# An antibody against the proline-rich loop of a cupin

An aspartate flanked by prolines in a surface loop marked the centre of this site on a cupin from Actinomycetes. The binder was an antibody Fv. All structures and outcomes described here were computed, and none was checked by experiment.

Target sequence: MLNCTRIYADDQGAARFEDIRIPMTPEEPGPETLSVSEVFGASGLIFARAVAGGGHPDQPEPRRALGIVLAGSSEISASGETRTFTTGDILLIEDTEGVGHSSRTADGFLVALAILDPPR

Starting design: VH: QVQLVQSGAEVKKPGSSVKVSCKASGGNFNASRISWVRQAPGQGLEYLGYIIPLKDTKNYNEKFKGRVTITADKSTSTAYMELSSLRSEDTAVYYCAREIFKRKGSTYLAFVWGQGTMVTVSS VL: DVVMTQSPLSLPVTLGQPASISCRSSQSLLFLGEYNLLNWFQQRPGQSPRRLIYKGSNRASGVPDRFSGSGSGTDFTLKISRVEAEDVGVYYCMQGLAVPFTFGQGTKLEIK

Binder residues carry HC or LC for the heavy or light chain, each numbered sequentially; unprefixed residues belong to the target. Initially, HC CDR-H1 and CDR-H2 met that aspartate, Asp58, while CDR-H3 lay against Pro60 and the Glu97–Val99 loop. The LC covered much of the stretch from His56 to Arg63.

## CDR-H3 and CDR-L1

HC Tyr108→Lys was expected to leave affinity for the target intact. Neither side chain made a lasting target contact from this CDR-H3 position, which probably explains the tolerance. The starting sequence remained the working design.

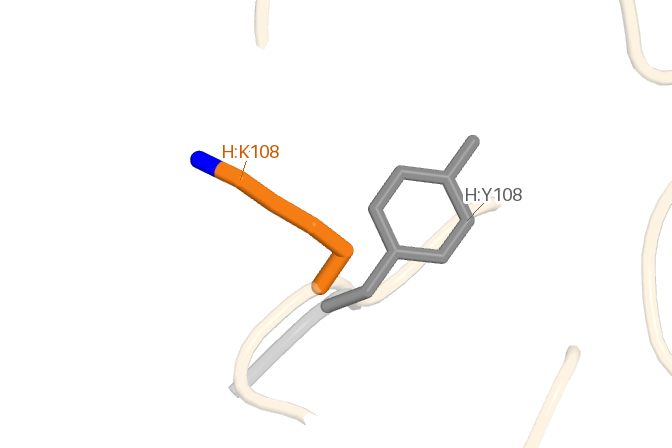
HC Tyr108→Lys, with the old side chain gray and the new one orange; target residues, blue in close-ups, are too distant to appear here. In every panel, a dashed line is a polar contact in that particular model; the discussion ignores those that don't recur across predictions.

The LC Phe31→Leu variant was predicted to bind more weakly than the working design. This CDR-L1 ring had rested against His56, Gln59 and Pro62, and with leucine the complex could not be placed reliably. A broad aromatic face probably suits that surface better than a smaller, branched side chain.

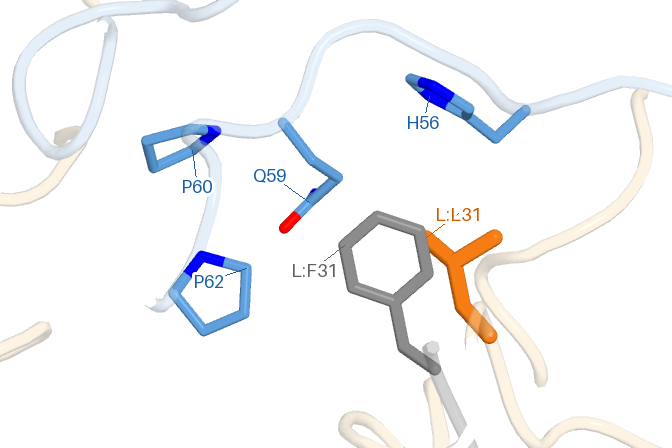
LC Phe31→Leu beside target His56, Gln59, Pro60 and Pro62.

## Around Asp58 and Arg63

HC Arg33→Glu made the modelled binder far less sticky. The CDR-H1 arginine had donated a hydrogen bond to the Asp58 backbone, and the variant had no dependable pose. Glutamate cannot donate that bond and would presumably be repelled by the aspartate.

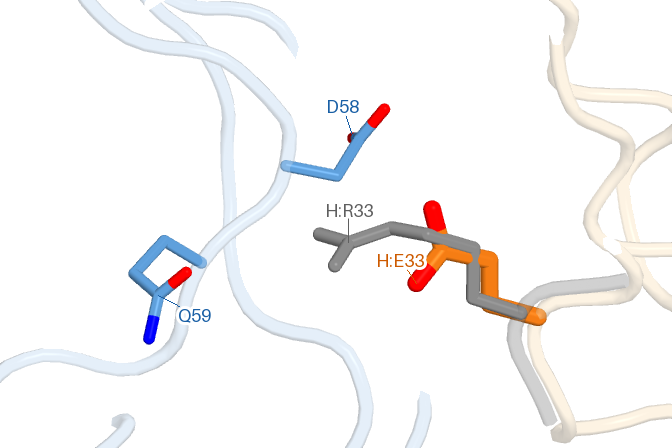
HC Arg33→Glu, laid onto the earlier design's pose, with target Asp58 and Gln59.

HC Tyr50→Phe, in CDR-H2, was expected to lower affinity sharply. The tyrosine had packed against Pro57 and Asp58 and hydrogen-bonded to the aspartate's backbone and side chain; phenylalanine left the binding mode uncertain. Since only the hydroxyl was removed, its hydrogen bonds were the likely loss.

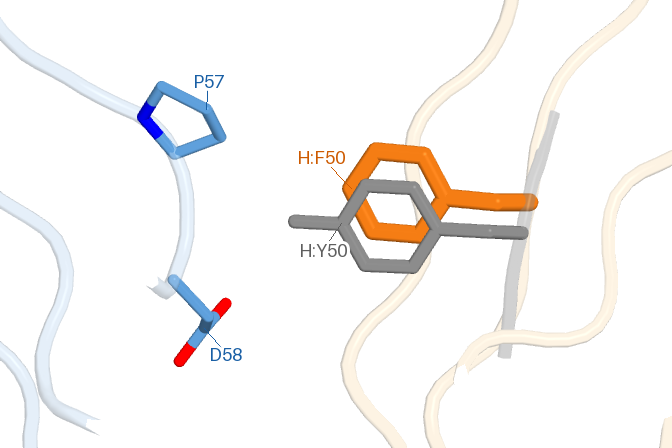
HC Tyr50→Phe beside target Pro57 and Asp58.

With LC Glu34→Ile, predicted binding was weaker than in the working design. Isoleucine kept this CDR-L1 position in contact with Pro62 and Arg63 but gave up the salt bridge to Arg63. Hydrophobic bulk apparently did not compensate.

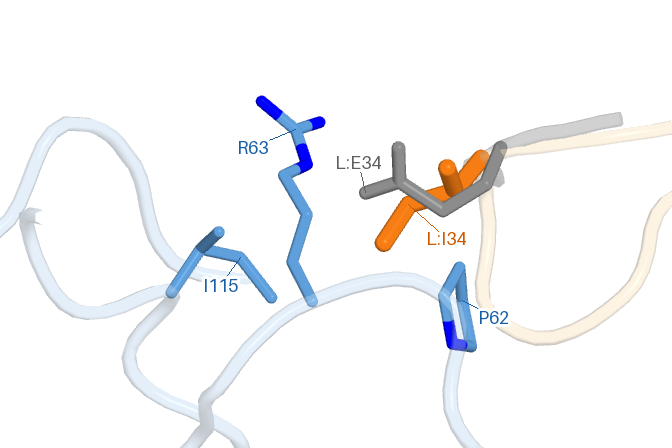
LC Glu34→Ile with target Pro62, Arg63 and Ile115.

HC Arg33→Asn left the binder with a far weaker computed grip. A well-defined complex, with its bond to the Asp58 backbone, again gave way to an uncertain one. Asparagine is neutral, so repulsion alone could not explain this position's sensitivity; arginine's reach or positive charge probably mattered.

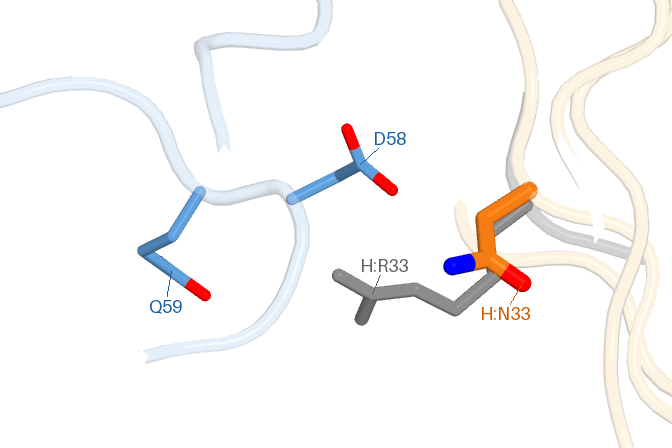
HC Arg33→Asn, superposed on the earlier design's pose, with target Asp58 and Gln59.

## The Glu97 and Pro62 flanks

HC Gly105→His was expected to preserve affinity. The CDR-H3 glycine had only grazed Glu97, and histidine found no stable partner. Elsewhere LC Leu32 gained contact with Ile46, to no evident benefit, and the mutation was not kept.

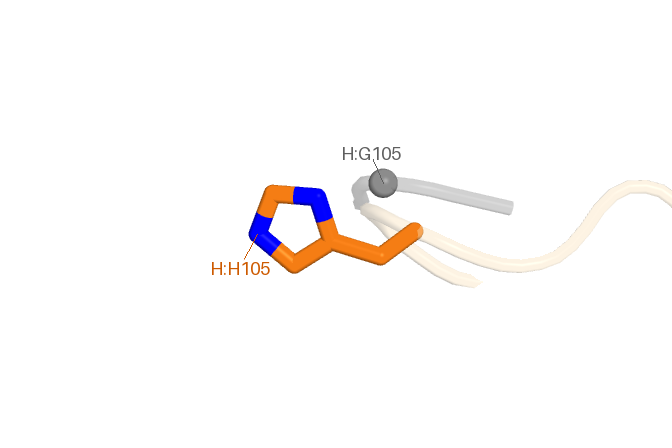
HC Gly105→His, with no target residue near enough to draw.

The HC Arg103→Asn variant was predicted to bind about as strongly as the working design. Arginine had brushed Asp11 and Glu97, whereas asparagine hydrogen-bonded to the Asp11 backbone. Meanwhile HC Lys55 exchanged its proximity to the like-charged Arg16 for a salt bridge with Asp58 and hydrogen bonds to Ser77, and HC Leu54 lost Gln12. These attractive-looking changes brought no net gain, and the working design stood.

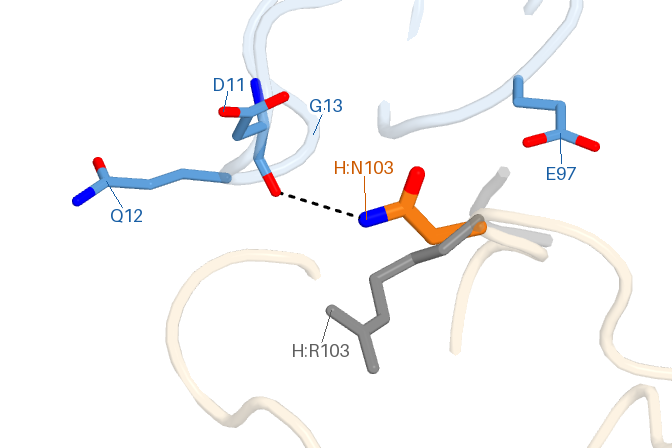
HC Arg103→Asn among target Asp11, Gln12, Gly13 and Glu97.

LC Glu34→Met made the modelled binder less sticky. Methionine touched Pro62 and Arg63 and reached Ile115, but the salt bridge disappeared, as did the packing of HC Tyr50 against Pro57. As with isoleucine, nonpolar contact seemed a poor exchange for the charge pair.

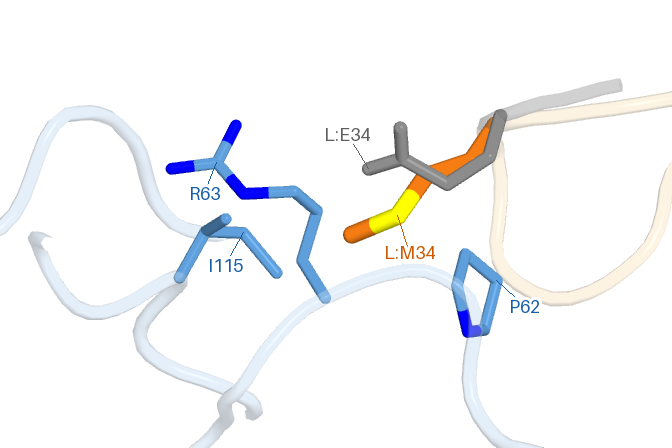
LC Glu34→Met with target Pro62, Arg63 and Ile115.

HC Lys102→Asn was expected to leave affinity about the same and was not retained. Both residues hydrogen-bonded to Gly98 backbone to backbone, an interaction that should depend little on this CDR-H3 side chain.

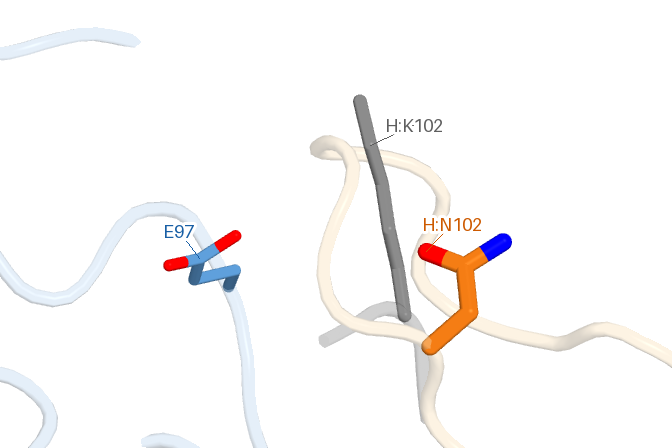
HC Lys102→Asn near target Glu97.

With LC Glu34→Ala, predicted binding was stronger, and this variant became the working design. Alanine kept the Pro62 contact and lost Arg63, while the backbone of nearby LC Leu32 gained a hydrogen bond to that arginine. One reading fits all the residues tried here: larger side chains obstructed this backbone bond, glutamate partly repaid the cost with its salt bridge, and isoleucine and methionine could not.

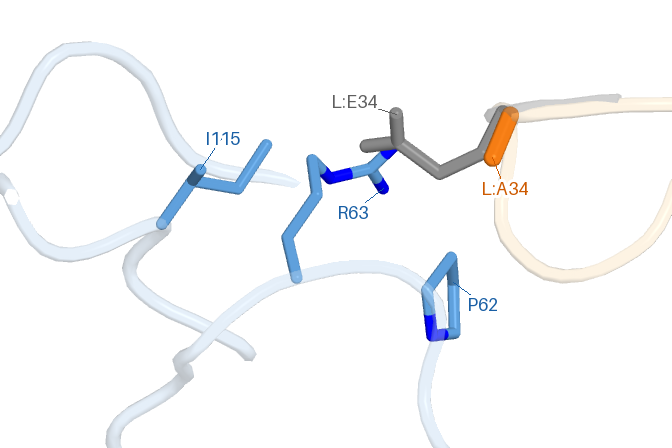
LC Glu34→Ala with target Pro62, Arg63 and Ile115.

## The HC periphery and CDR-L3

HC Ser106→Gln made the binder no more or less sticky in the prediction. Neither residue held on to the target from this part of CDR-H3, and serine stayed.

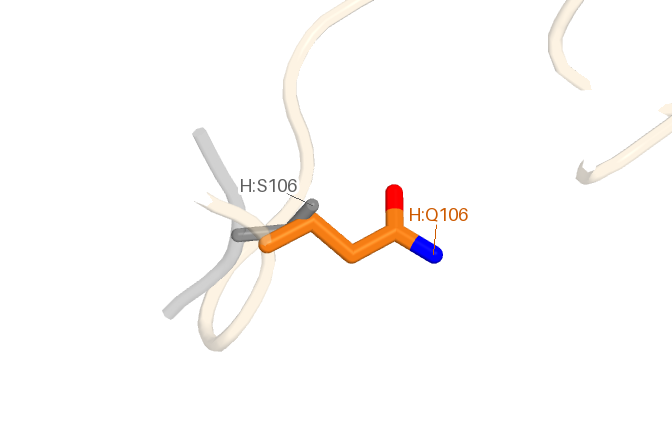
HC Ser106→Gln, with no target residue within drawing distance.

HC Lys58→Ala, in CDR-H2, was expected to raise affinity and was carried forward. Neither residue contacted the target steadily, so the effect looked indirect. HC Lys55 left Ala14 and Arg16, packed against Asp58 in a salt bridge, and hydrogen-bonded to the Ser77 backbone; HC Leu54 lost Gln12. Better charge pairing may have helped, but a similar rearrangement had accompanied HC Arg103→Asn without benefit, so the contacts did not fully explain the gain.

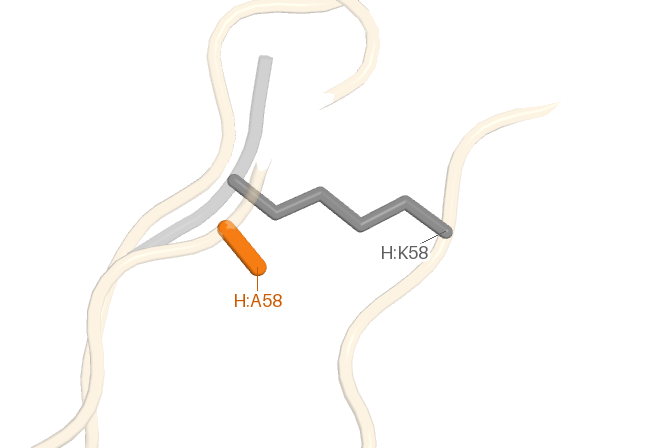
HC Lys58→Ala, with no target residue close enough to show.

The LC Val99→Ile variant was predicted to bind about as well as the working design. The larger CDR-L3 side chain turned a glancing contact with Pro57 into proper packing, while HC Lys102 lost the packing and salt bridge it had by then formed with Glu97. The changes may have cancelled, and valine stayed.

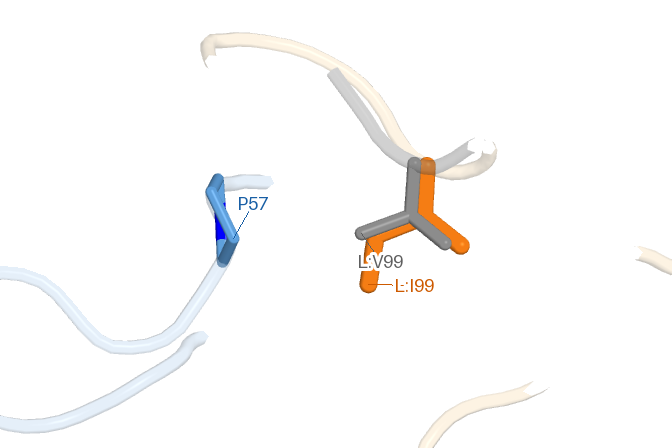
LC Val99→Ile beside target Pro57.

## Asp58 and the Asp11–Gly13 turn

HC Arg33→His loosened the binder's computed grip. Histidine only skimmed Asp58, without arginine's hydrogen bond to its backbone. HC Asn28 gained a bond to the Gln12 backbone, but HC Leu54 lost Gly13 and Val99, and HC Arg103 lost Gly13. The shorter side chain may have let the HC settle differently.

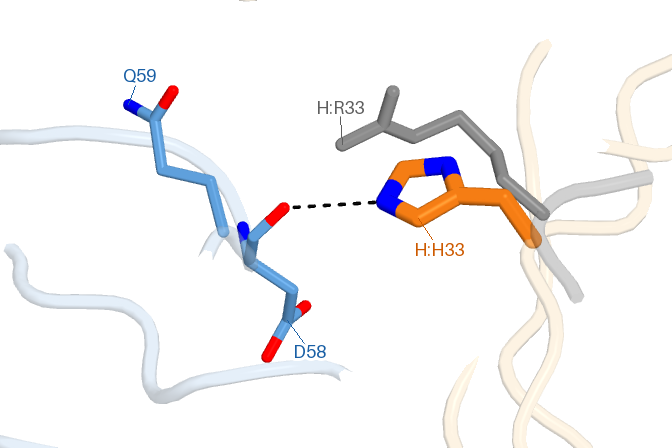
HC Arg33→His with target Asp58 and Gln59.

HC Arg103→Val was expected to raise affinity and joined the working design. Arginine had lain against Gly13, whereas valine packed against both Gln12 and Gly13. A compact nonpolar side chain plausibly fitted this turn better than flexible arginine or polar asparagine, although asparagine had been tested in an earlier background.

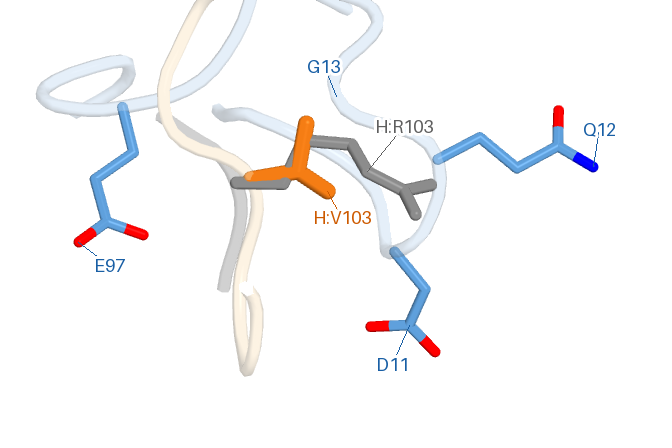
HC Arg103→Val among target Asp11, Gln12, Gly13 and Glu97.

HC Arg33→His, evaluated in this updated background, gave weaker predicted binding than the working design. The bond to the Asp58 backbone was lost, histidine made no persistent target contact, and HC Tyr50 came away from Pro57. Insufficient reach was again a plausible cause, and arginine stayed.

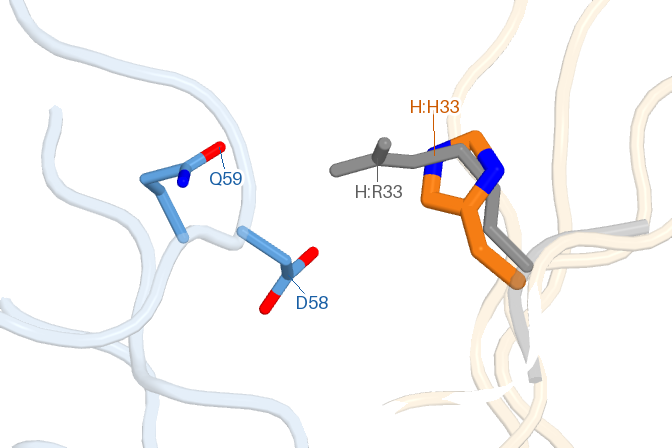
HC Arg33→His beside target Asp58 and Gln59.

## The interface as a whole

The best design combined LC Glu34→Ala, HC Lys58→Ala and HC Arg103→Val. It was predicted to bind far better than the starting design, with a confidently modelled interface.

Final design: VH: QVQLVQSGAEVKKPGSSVKVSCKASGGNFNASRISWVRQAPGQGLEYLGYIIPLKDTANYNEKFKGRVTITADKSTSTAYMELSSLRSEDTAVYYCAREIFKVKGSTYLAFVWGQGTMVTVSS VL: DVVMTQSPLSLPVTLGQPASISCRSSQSLLFLGAYNLLNWFQQRPGQSPRRLIYKGSNRASGVPDRFSGSGSGTDFTLKISRVEAEDVGVYYCMQGLAVPFTFGQGTKLEIK

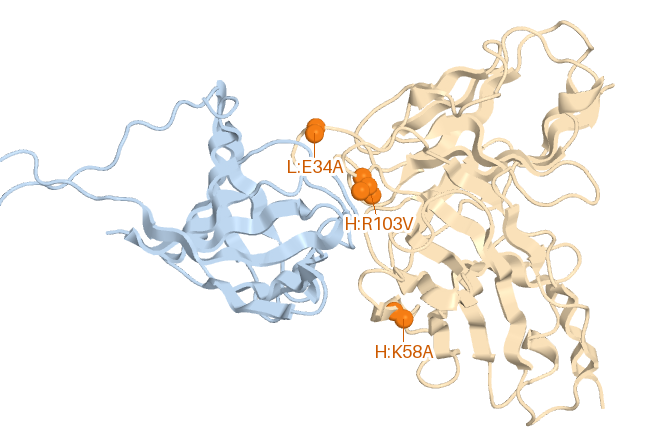
The final complex, with the target pale blue, the binder pale orange and the side chains that differ from the start as orange spheres.

Above all, the predictions favored hydrogen-bond donors around Asp58: a long arginine at HC 33 and a tyrosine, with its hydroxyl, at HC 50. In the final model HC Lys55 supplied a countercharge, while hydrophobic HC Ile52, HC Leu54 and HC Phe101 gathered around Val99, although none of these was mutated.

Near Pro62, the predictions favored an aromatic ring at LC 31 and a small residue at LC 34, apparently leaving Arg63 room to meet the binder's backbone. They also preferred compact valine at HC 103 against Gln12 and Gly13, and alanine over lysine at HC 58, outside the direct contacts. The substitutions tried at HC 102, HC 105, HC 106, HC 108 and LC 99 made little difference. The changes to avoid, on this computed evidence, were shortening HC Arg33, removing the HC Tyr50 hydroxyl, trading the LC Phe31 ring for leucine, and placing a bulky hydrophobic residue at LC 34.